The target was a bacterial cell surface protein.

Target sequence: MSNVWDYDDFIFKGDELKGMTKQGKDKVKIDGLTDMVIPELTPDGLPVKSIGENAFYRRKLTSVVIPATVEYIGYDAFGVCNLTEVEIPDAVHTIDGFAFYRNKLKKVKLSKNVKTIAPSAFALNELENIDLPEGLEVIDTSSFYKNALTEVKIPSTVKKINMYAFLKNNIHSVDVPKTVKELHHAAFEPHTSVTLV

Starting binder sequence: SYLEELKGKLKKLIDKILDEKKLKKVIKEISDLKKEVEEYLDSLDEDDEDYEEVEMAYKYADYAAFLIEIFEDGETPEDKKELAKSIAKMI

Structure prediction before any mutation:
């Protein structure tokens, strides 16, 4: 009995949640309902598989429950919200650029099936740690730019760490597996001690 | 449209970021433009026919402000050139 969200609060196209209706937006803005629970099914009974580009951009959500059916989180889908934590279900294989840009995230549980952290996907948050999944291949441009990370373990599956991926964090040292063939020289702060292992 | 005009202004400003003499002015103009768009957006009811277009204009102004911050963190001329190309493509 905790779900105050109706299908009429959302805009769907096929299995994609495209965004919120005025009714849904008013629940957040006027009624202060900032704890989002995304439905598992569309009105047509399809599993919700995609959260579309800009779907919740600037909706000022403080928490979100992403259903286990979701496979794709679109470009800027949760950009400029007030999220403090998020669990990204394991069915998600793609988190697109800016998806969680400029939130207040202190904690993220990443999907075990994500291969790329897209450009700026978690930029401008408050992450103190992040568990990167084994199987991750690319940590792209500015993906964790300006967080509060003090350490990060780079999985041996990672092949590329791009420009500014971990810039403006608090990482003083990091072990980078020698299997990372594309390590951008500006991936970390200049003072970060990088050890190839 | 408002969005296209806004994007045009941003692109002209982004084209100037490699000129060190103009950079501080460009940063100021982007900040002012973001504030202007935000104030306009805040003046609109969410069911106003222009709201979604102005919200997208705000998104691009916010991206530009963010990307300029990243650009300023560039340590070498080569890094700054690489970022400038990326910024131009994102706007």
């Amino acid at each position: 009995m905790s779900n105050v969200w109706d299908y009429d609060d959302f805009i769907f196209k096929g299995d994609e949640l495209k965004g919120m209706t005025k009714q849904g937006k008013d629940k957040v803005k006027i009624d202060g309902l900032t704890d989002m629970v995304i439905p598992e099914l569309t009105p047509d009974g399809l599993p919700v598989k995609s959260i579309g580009e800009n779907a919740f951009y600037r909706r000022k959500l403080t928490s979100v429950v992403i259903p286990a059916t979701v496979e794709y989180i679109g470009y800027d889908a949760f950009g400029v919200c007030n999220l403090t934590e998020v669990e990204i279900p394991d069915a998600v294989h793609t988190i697109d650029g800016f998806a969680f840009y400029r939130n207040k995230l202190k904690k993220v549980k990443l999907s075990k099936n994500v291969k790329t952290i897209a450009p700026s996907a978690f930029a401008l948050n408050e992450l103190e740690n992040i568990d990167l999944p084994e199987g991750l291949e690319v940590i792209d441009t500015s993906s964790f730019y300006k967080n509060a990370l003090t350490e990060v373990k780079i999985p041996s599956t990672v092949k590329k760490i791009n420009m500014y991926a971990f810039l403006k964090n608090n990482i003083h040292s990091v072990d980078v597996p020698k299997t990372v063939k594309e390590l951008h020289h500006a991936a970390f702060e200049p003072h970060t001690s990088v050890t190839l292992v | 449209s408002y969005l296209e005009e806004l994007k045009g202004k941003l692109k002209k400003l982004i084209d100037k970021i490699l000129d060190e003499k103009k950079l501080k002015k460009v940063i100021k103009e982007i900040s002012d433009l973001k504030k202007e768009v935000e104030e306009y957006l805040d003046s609109l009811d969410e069911d106003d026919e222009d709201y979604e277009e102005v919200e997208m204009a705000y998104k691009y102004a916010d991206y530009a402000a963010f990307l300029i911050e990243i650009f300023e963190d560039g340590e070498t001329p080569e890094d700054k050139k690489e970022l400038a190309k990326s910024i131009a493509k994102m706007i």

All structures and effects on binding were computational predictions, not measurements.

The first mutant carried two binder replacements, E to L at position 55 and D to E at position 73, and was predicted to strengthen binding. In helix 3, L55 gave up salt bridges to the target's R58 and R59 and lay against its Y57 and R58. The longer E73 kept the links to target Y145, L167 and K168 while adding packing against Y145 and Y164 and a backbone hydrogen bond with Y164. Closer packing may have helped, though neither replacement was tested alone. This mutant became the parent sequence, the base for further changes.

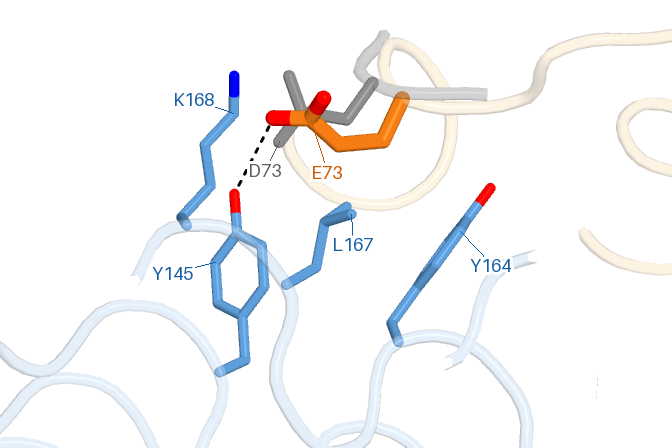
D to E at binder position 73, with the old side chain in gray, the new one in orange and target Y145, Y164, L167 and K168 in blue. These views use one predicted model apiece and draw its polar contacts as dashes; only those that persist from model to model count as bonds in the text.

Changing E to D at position 69 and E to Q at position 73 left predicted binding about the same, so the parent sequence stayed. Salt bridges to the target's K146 and K168 disappeared, but binder Q73 hydrogen-bonded to K168 and preserved the packing and backbone bond with target Y164. Neither salt bridge seemed essential.

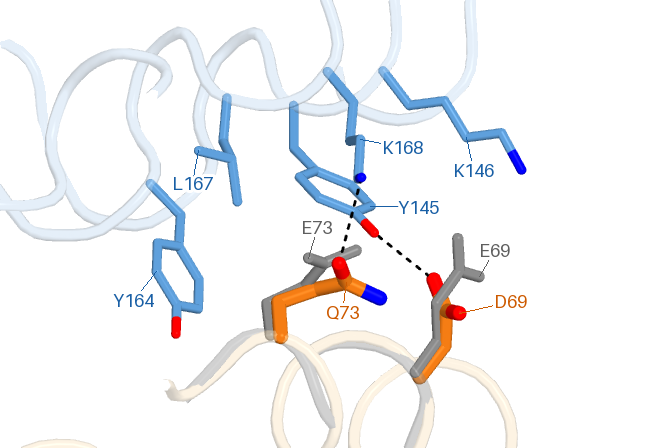
E to D at position 69 and E to Q at position 73, with target Y145, K146, Y164, L167 and K168.

A charge reversal, E to K at position 69, was predicted to make little difference to binding and was not kept. The lysine lost the glutamate's hold on target Y145 and only grazed K146, while binder K59 gained a salt bridge to target D76. Position 69 appeared to tolerate either charge.

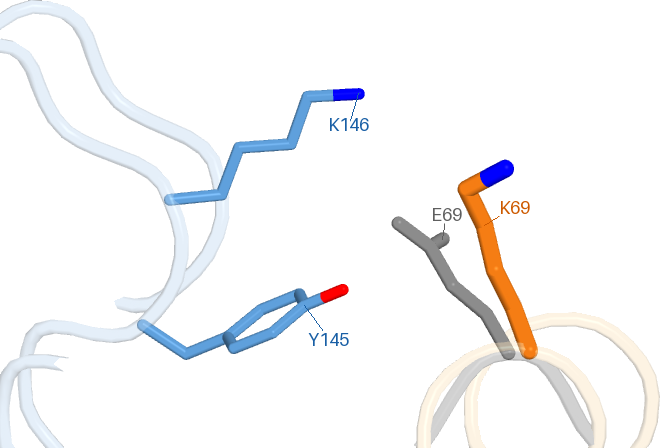
E to K at position 69, beside target Y145 and K146.

Together, D to A at position 62 and F to A at position 66 were predicted to weaken binding severely. In the middle of helix 3, D62 had bonded to the target's Y101 and R102, and F66 had rested on a largely hydrophobic patch including F98, Y101, A123, L124 and Y145. Alanine, with only a methyl group, preserved almost none of this. Either loss could have been responsible, and the mutant was discarded.

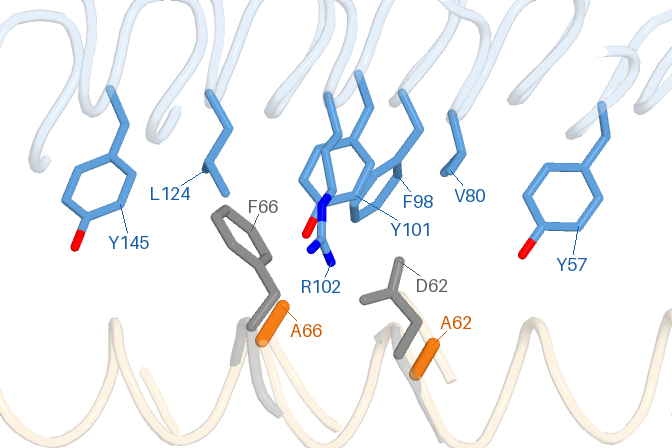
D to A at position 62 and F to A at position 66, with target residues including F98, Y101, R102, L124 and Y145.

Shortening E to D at position 52 had no appreciable effect on predicted binding, and the parent sequence was retained. The glutamate in helix 3 had formed salt bridges with target K25 and R59, whereas aspartate scarcely reached K25. Such pairs may contribute little when water competes for the charges.

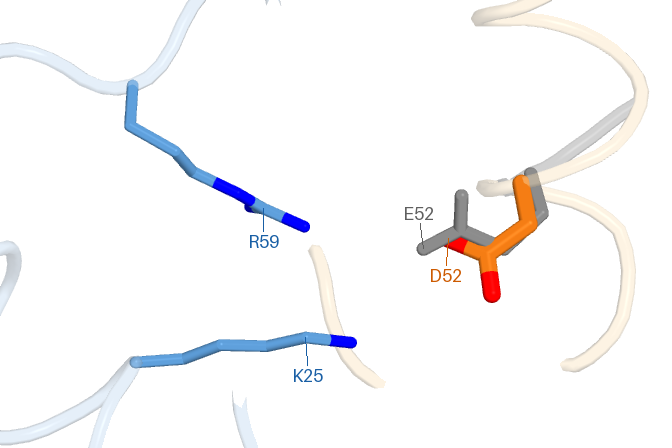
E to D at position 52, near target K25 and R59.

The next mutant combined K to R at position 59 with F to N at position 66, and was predicted to impair binding greatly. The binder's R59 traded a hydrogen bond to target N54 for salt bridges with E53 and D76. Its small, polar N66 touched only Y101 of the target patch that phenylalanine had covered. Losing the ring was a plausible cause, although the arginine's effect was not separated. Neither replacement was kept.

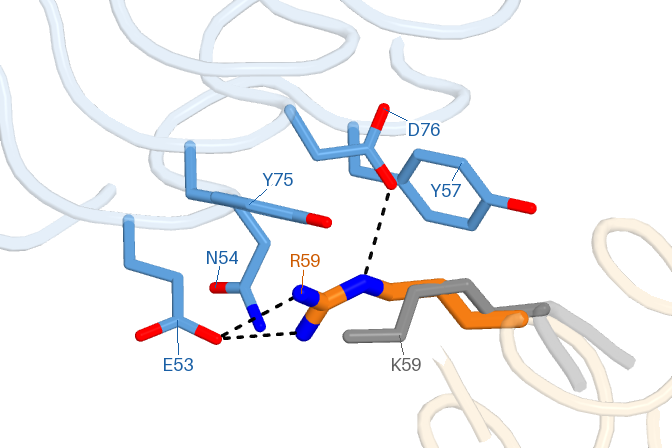
K to R at binder position 59, with target E53, N54, Y57, Y75 and D76.

Predicted binding was essentially unchanged by Y to Q at position 51. This helix 3 tyrosine had only brushed the target's R59, and glutamine made no lasting contact, so there was probably little to lose. The parent sequence kept its tyrosine.

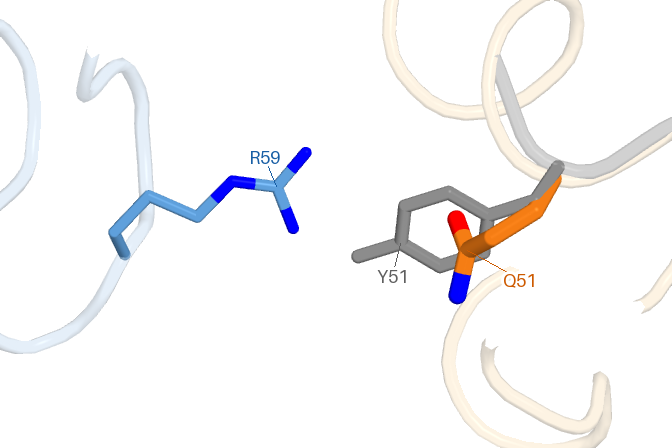
Y to Q at position 51, near target R59.

Lengthening D to E at position 79 was predicted to leave binding much as it was. Both acids hydrogen-bonded from helix 4 to the target's H185, suggesting that the site could accommodate an extra methylene without profiting from it. The replacement was set aside.

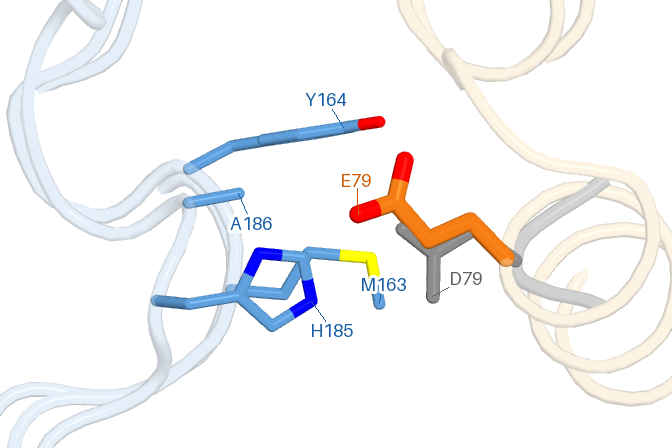
D to E at position 79, with target M163, Y164, H185 and A186.

A mutant with L to Q at position 44 and E to M at position 73 was predicted to diminish binding sharply and was dropped. Loop position 44 hardly met the target's K29 with either side chain. Binder M73 still lay against target L167 and K168, but lost all contact with Y145 and Y164, along with the K168 salt bridge. These changes pointed to position 73 as the likelier cause, without isolating it.

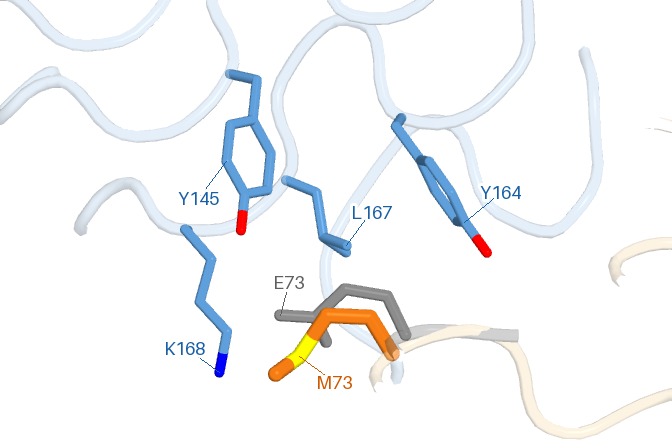
E to M at position 73, among target Y145, Y164, L167 and K168.

A single replacement, S to F at position 86, was predicted to boost binding. The serine in helix 4 had made no stable contact, while phenylalanine reached across to the target's P119 and T141. The ring probably buried nonpolar surface on the proline and threonine that serine was too small to cover. Here the gain could be assigned to one replacement, and F86 entered the parent sequence.

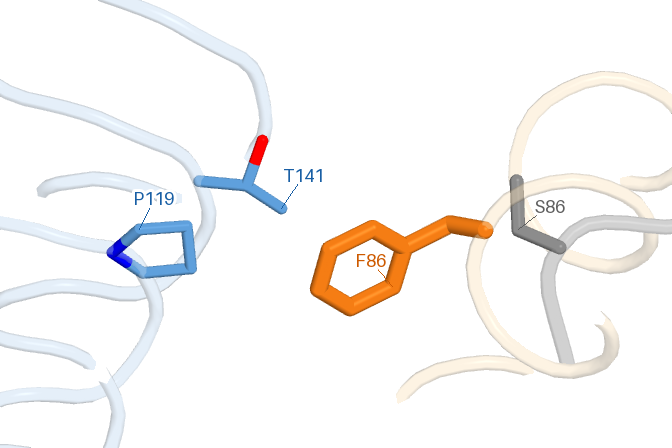
S to F at position 86, with target P119 and T141.

Pairing L to E at position 55 with E to Q at position 69 produced no clear shift in predicted binding. Binder E55 recovered its salt bridges to target R58 and R59, while Q69 let go of target Y145 and K146. Since position 69 had already proved tolerant, position 55 seemed to accept either packing or charge pairing. That hinted that E73 had mattered more in the first mutant. The parent sequence stood.

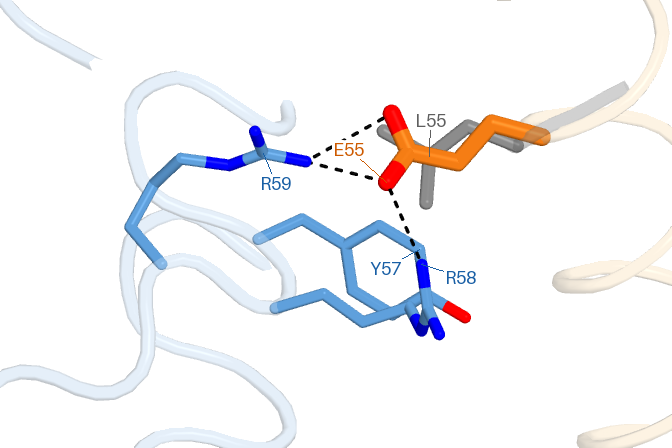
L to E at position 55, facing target Y57, R58 and R59.

The replacement of E to D at position 46 was predicted neither to improve nor to impair binding, and was not adopted. This loop residue exchanged contacts with target K29 and R59 for a backbone hydrogen bond with K25, and came near the like-charged D26. The loop apparently had several comparable ways to meet the target.

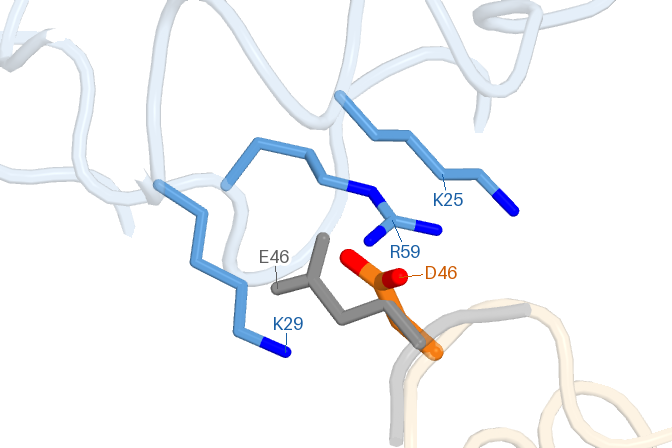
E to D at position 46, near target K25, K29 and R59.

Introducing D to W at position 47 and Y to H at position 63 was predicted to improve binding. In the loop, W47 lay against target K22 without the former salt bridge. In helix 3, H63 kept the hydrogen bond to target D76 and the packing with Y75 and F98, and now leaned on Y101 instead of D76. Binder M90 also gained contact with target Y75. The smaller ring may have fitted this aromatic cluster better, or tryptophan may have covered the lysine's aliphatic chain more fully. Both replacements joined the parent sequence.

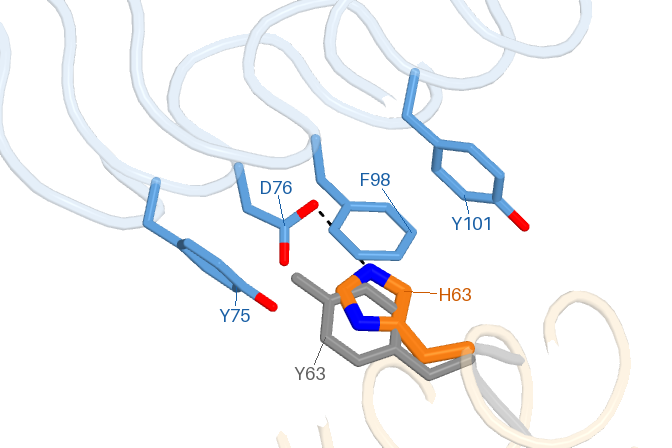
Y to H at position 63, with target Y75, D76, F98 and Y101.

With E to D at both positions 38 and 52, predicted binding held steady. Binder D38 in helix 2 maintained the salt bridge to target R58, and D52 kept the one to target K25 but lost R59. The exact reach of these acids seemed unimportant, and both remained glutamates in the parent sequence.

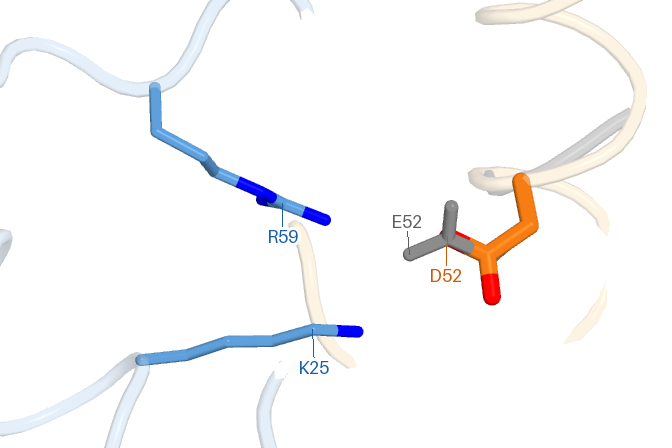
E to D at position 52, with target K25 and R59.

Combining H to Y at position 63 with D to Y at position 79 was predicted to weaken binding drastically. Binder Y63 kept the hydrogen bond to target D76 but left Y101, and binder K59 lost its packing and salt bridge with D76. The binder's Y79 still bonded to target H185 and added contacts with H184 and A186, so touching more residues was no guarantee of a gain. Earlier parent sequences had carried Y63, which cast some suspicion on the bulk or lost charge at position 79, but the contacts did not settle the cause. The mutant was rejected.

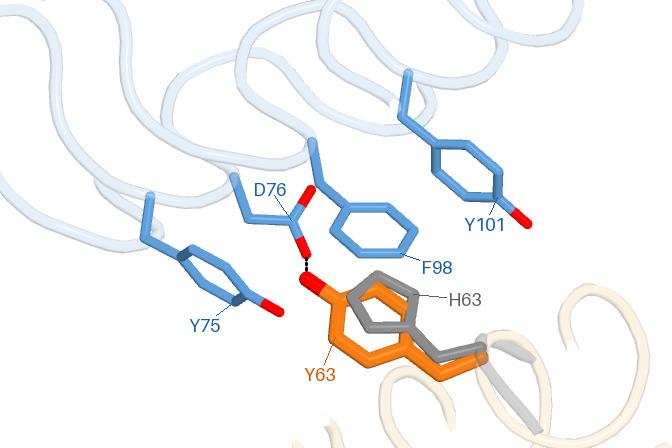
H to Y at position 63, among target Y75, D76, F98 and Y101.

Little change in binding was predicted for K to Y at position 34 together with E to Q at position 73, and neither was carried forward. In helix 2, Y34 removed a positive charge near target R102 but made almost no contact itself. Binder Q73 lost its links to target Y145 and K168, yet still lay against Y164 and L167 and kept the backbone bond. Contact with Y164, shared by glutamate and glutamine but missing with methionine, looked more important than charge.

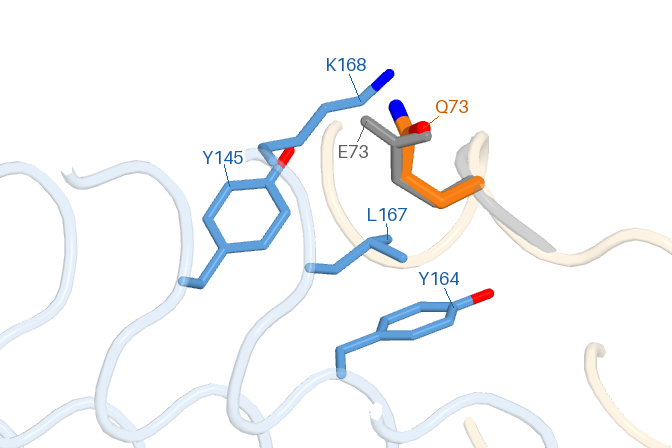
E to Q at position 73, with target Y145, Y164, L167 and K168.

The mutant bearing E to D at position 46 and F to W at position 66 was predicted to diminish binding. Binder D46, harmless on its own earlier, formed salt bridges with target K29 and R59. W66 covered the same target patch as phenylalanine, plus S120, but nearby binder residues lost contacts: Y58 its hydrogen bond to target R102, D62 its packing on Y101, and E69 its hydrogen bond to Y145. The larger ring may have disturbed the surrounding fit. The parent sequence was retained.

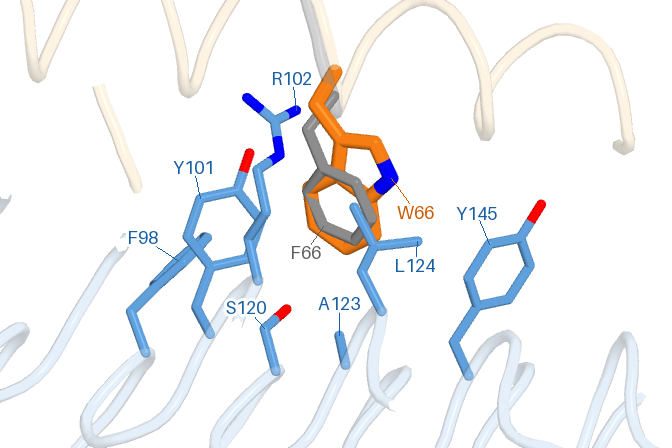
F to W at position 66, with target F98, Y101, R102, S120, A123, L124 and Y145.

Changing E to T at position 75 was predicted to be roughly neutral for binding and was not kept. This loop glutamate had only skimmed the target's Y164 and P190, and threonine made no persistent contact, as might be expected at the edge of an interface.

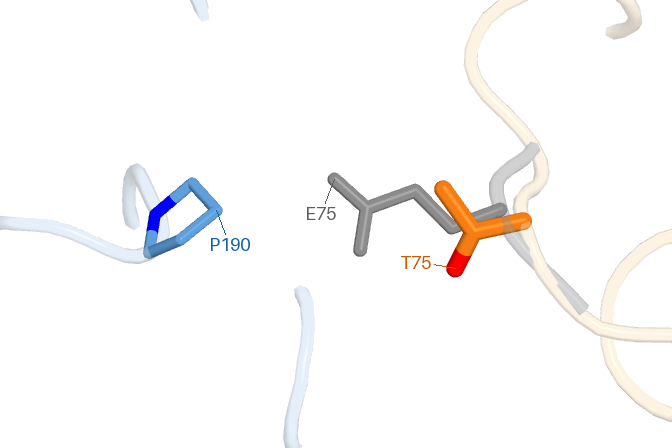
E to T at binder position 75, near target P190.

The best design overall carried D to W at position 47, E to L at position 55, Y to H at position 63, D to E at position 73 and S to F at position 86. Together these were predicted to strengthen binding greatly over the start, and the interface was modelled with confidence.

Final binder sequence: SYLEELKGKLKKLIDKILDEKKLKKVIKEISDLKKEVEEYLDSLDEWDEDYEEVLMAYKYADHAAFLIEIFEEGETPEDKKELAKFIAKMI

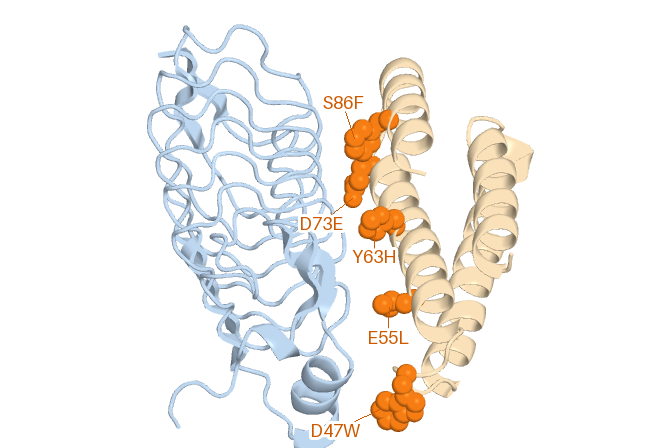
The final complex, with the target in pale blue, the binder in pale orange and the side chains that differ from the start as orange spheres.

For this target, the predictions favored an interface carried by binder helix 3 and supported by helix 4. At its center, phenylalanine at position 66 covered the target's F98, Y101, A123, L124 and Y145. Beside it sat an acid at 62 for target Y101 and R102, a compact hydrogen-bonding ring at 63 for D76 and its aromatic neighbors, and lysine at 59 for E53 and D76, though none of these was tested alone. Position 73 favored a polar side chain long enough to engage target Y164, either glutamate or glutamine. The clearest single gain came from a large hydrophobic residue at 86, against target P119 and T141. Tryptophan at 47, against target K22, was favored in company with histidine at 63.

The predictions were largely indifferent to the replacements tried at binder positions 34, 38, 46, 51, 52, 69 and 75, and accepted leucine or glutamate at 55 and either acid at 79. They disfavored mutants with a small, polar or oversized residue at 66, alanine at 62, methionine at 73, or tyrosines at both 63 and 79, although all of these came from paired replacements. Overall, they favored side chains sized to fit the target's aromatic and nonpolar surfaces over additional salt bridges at the rim.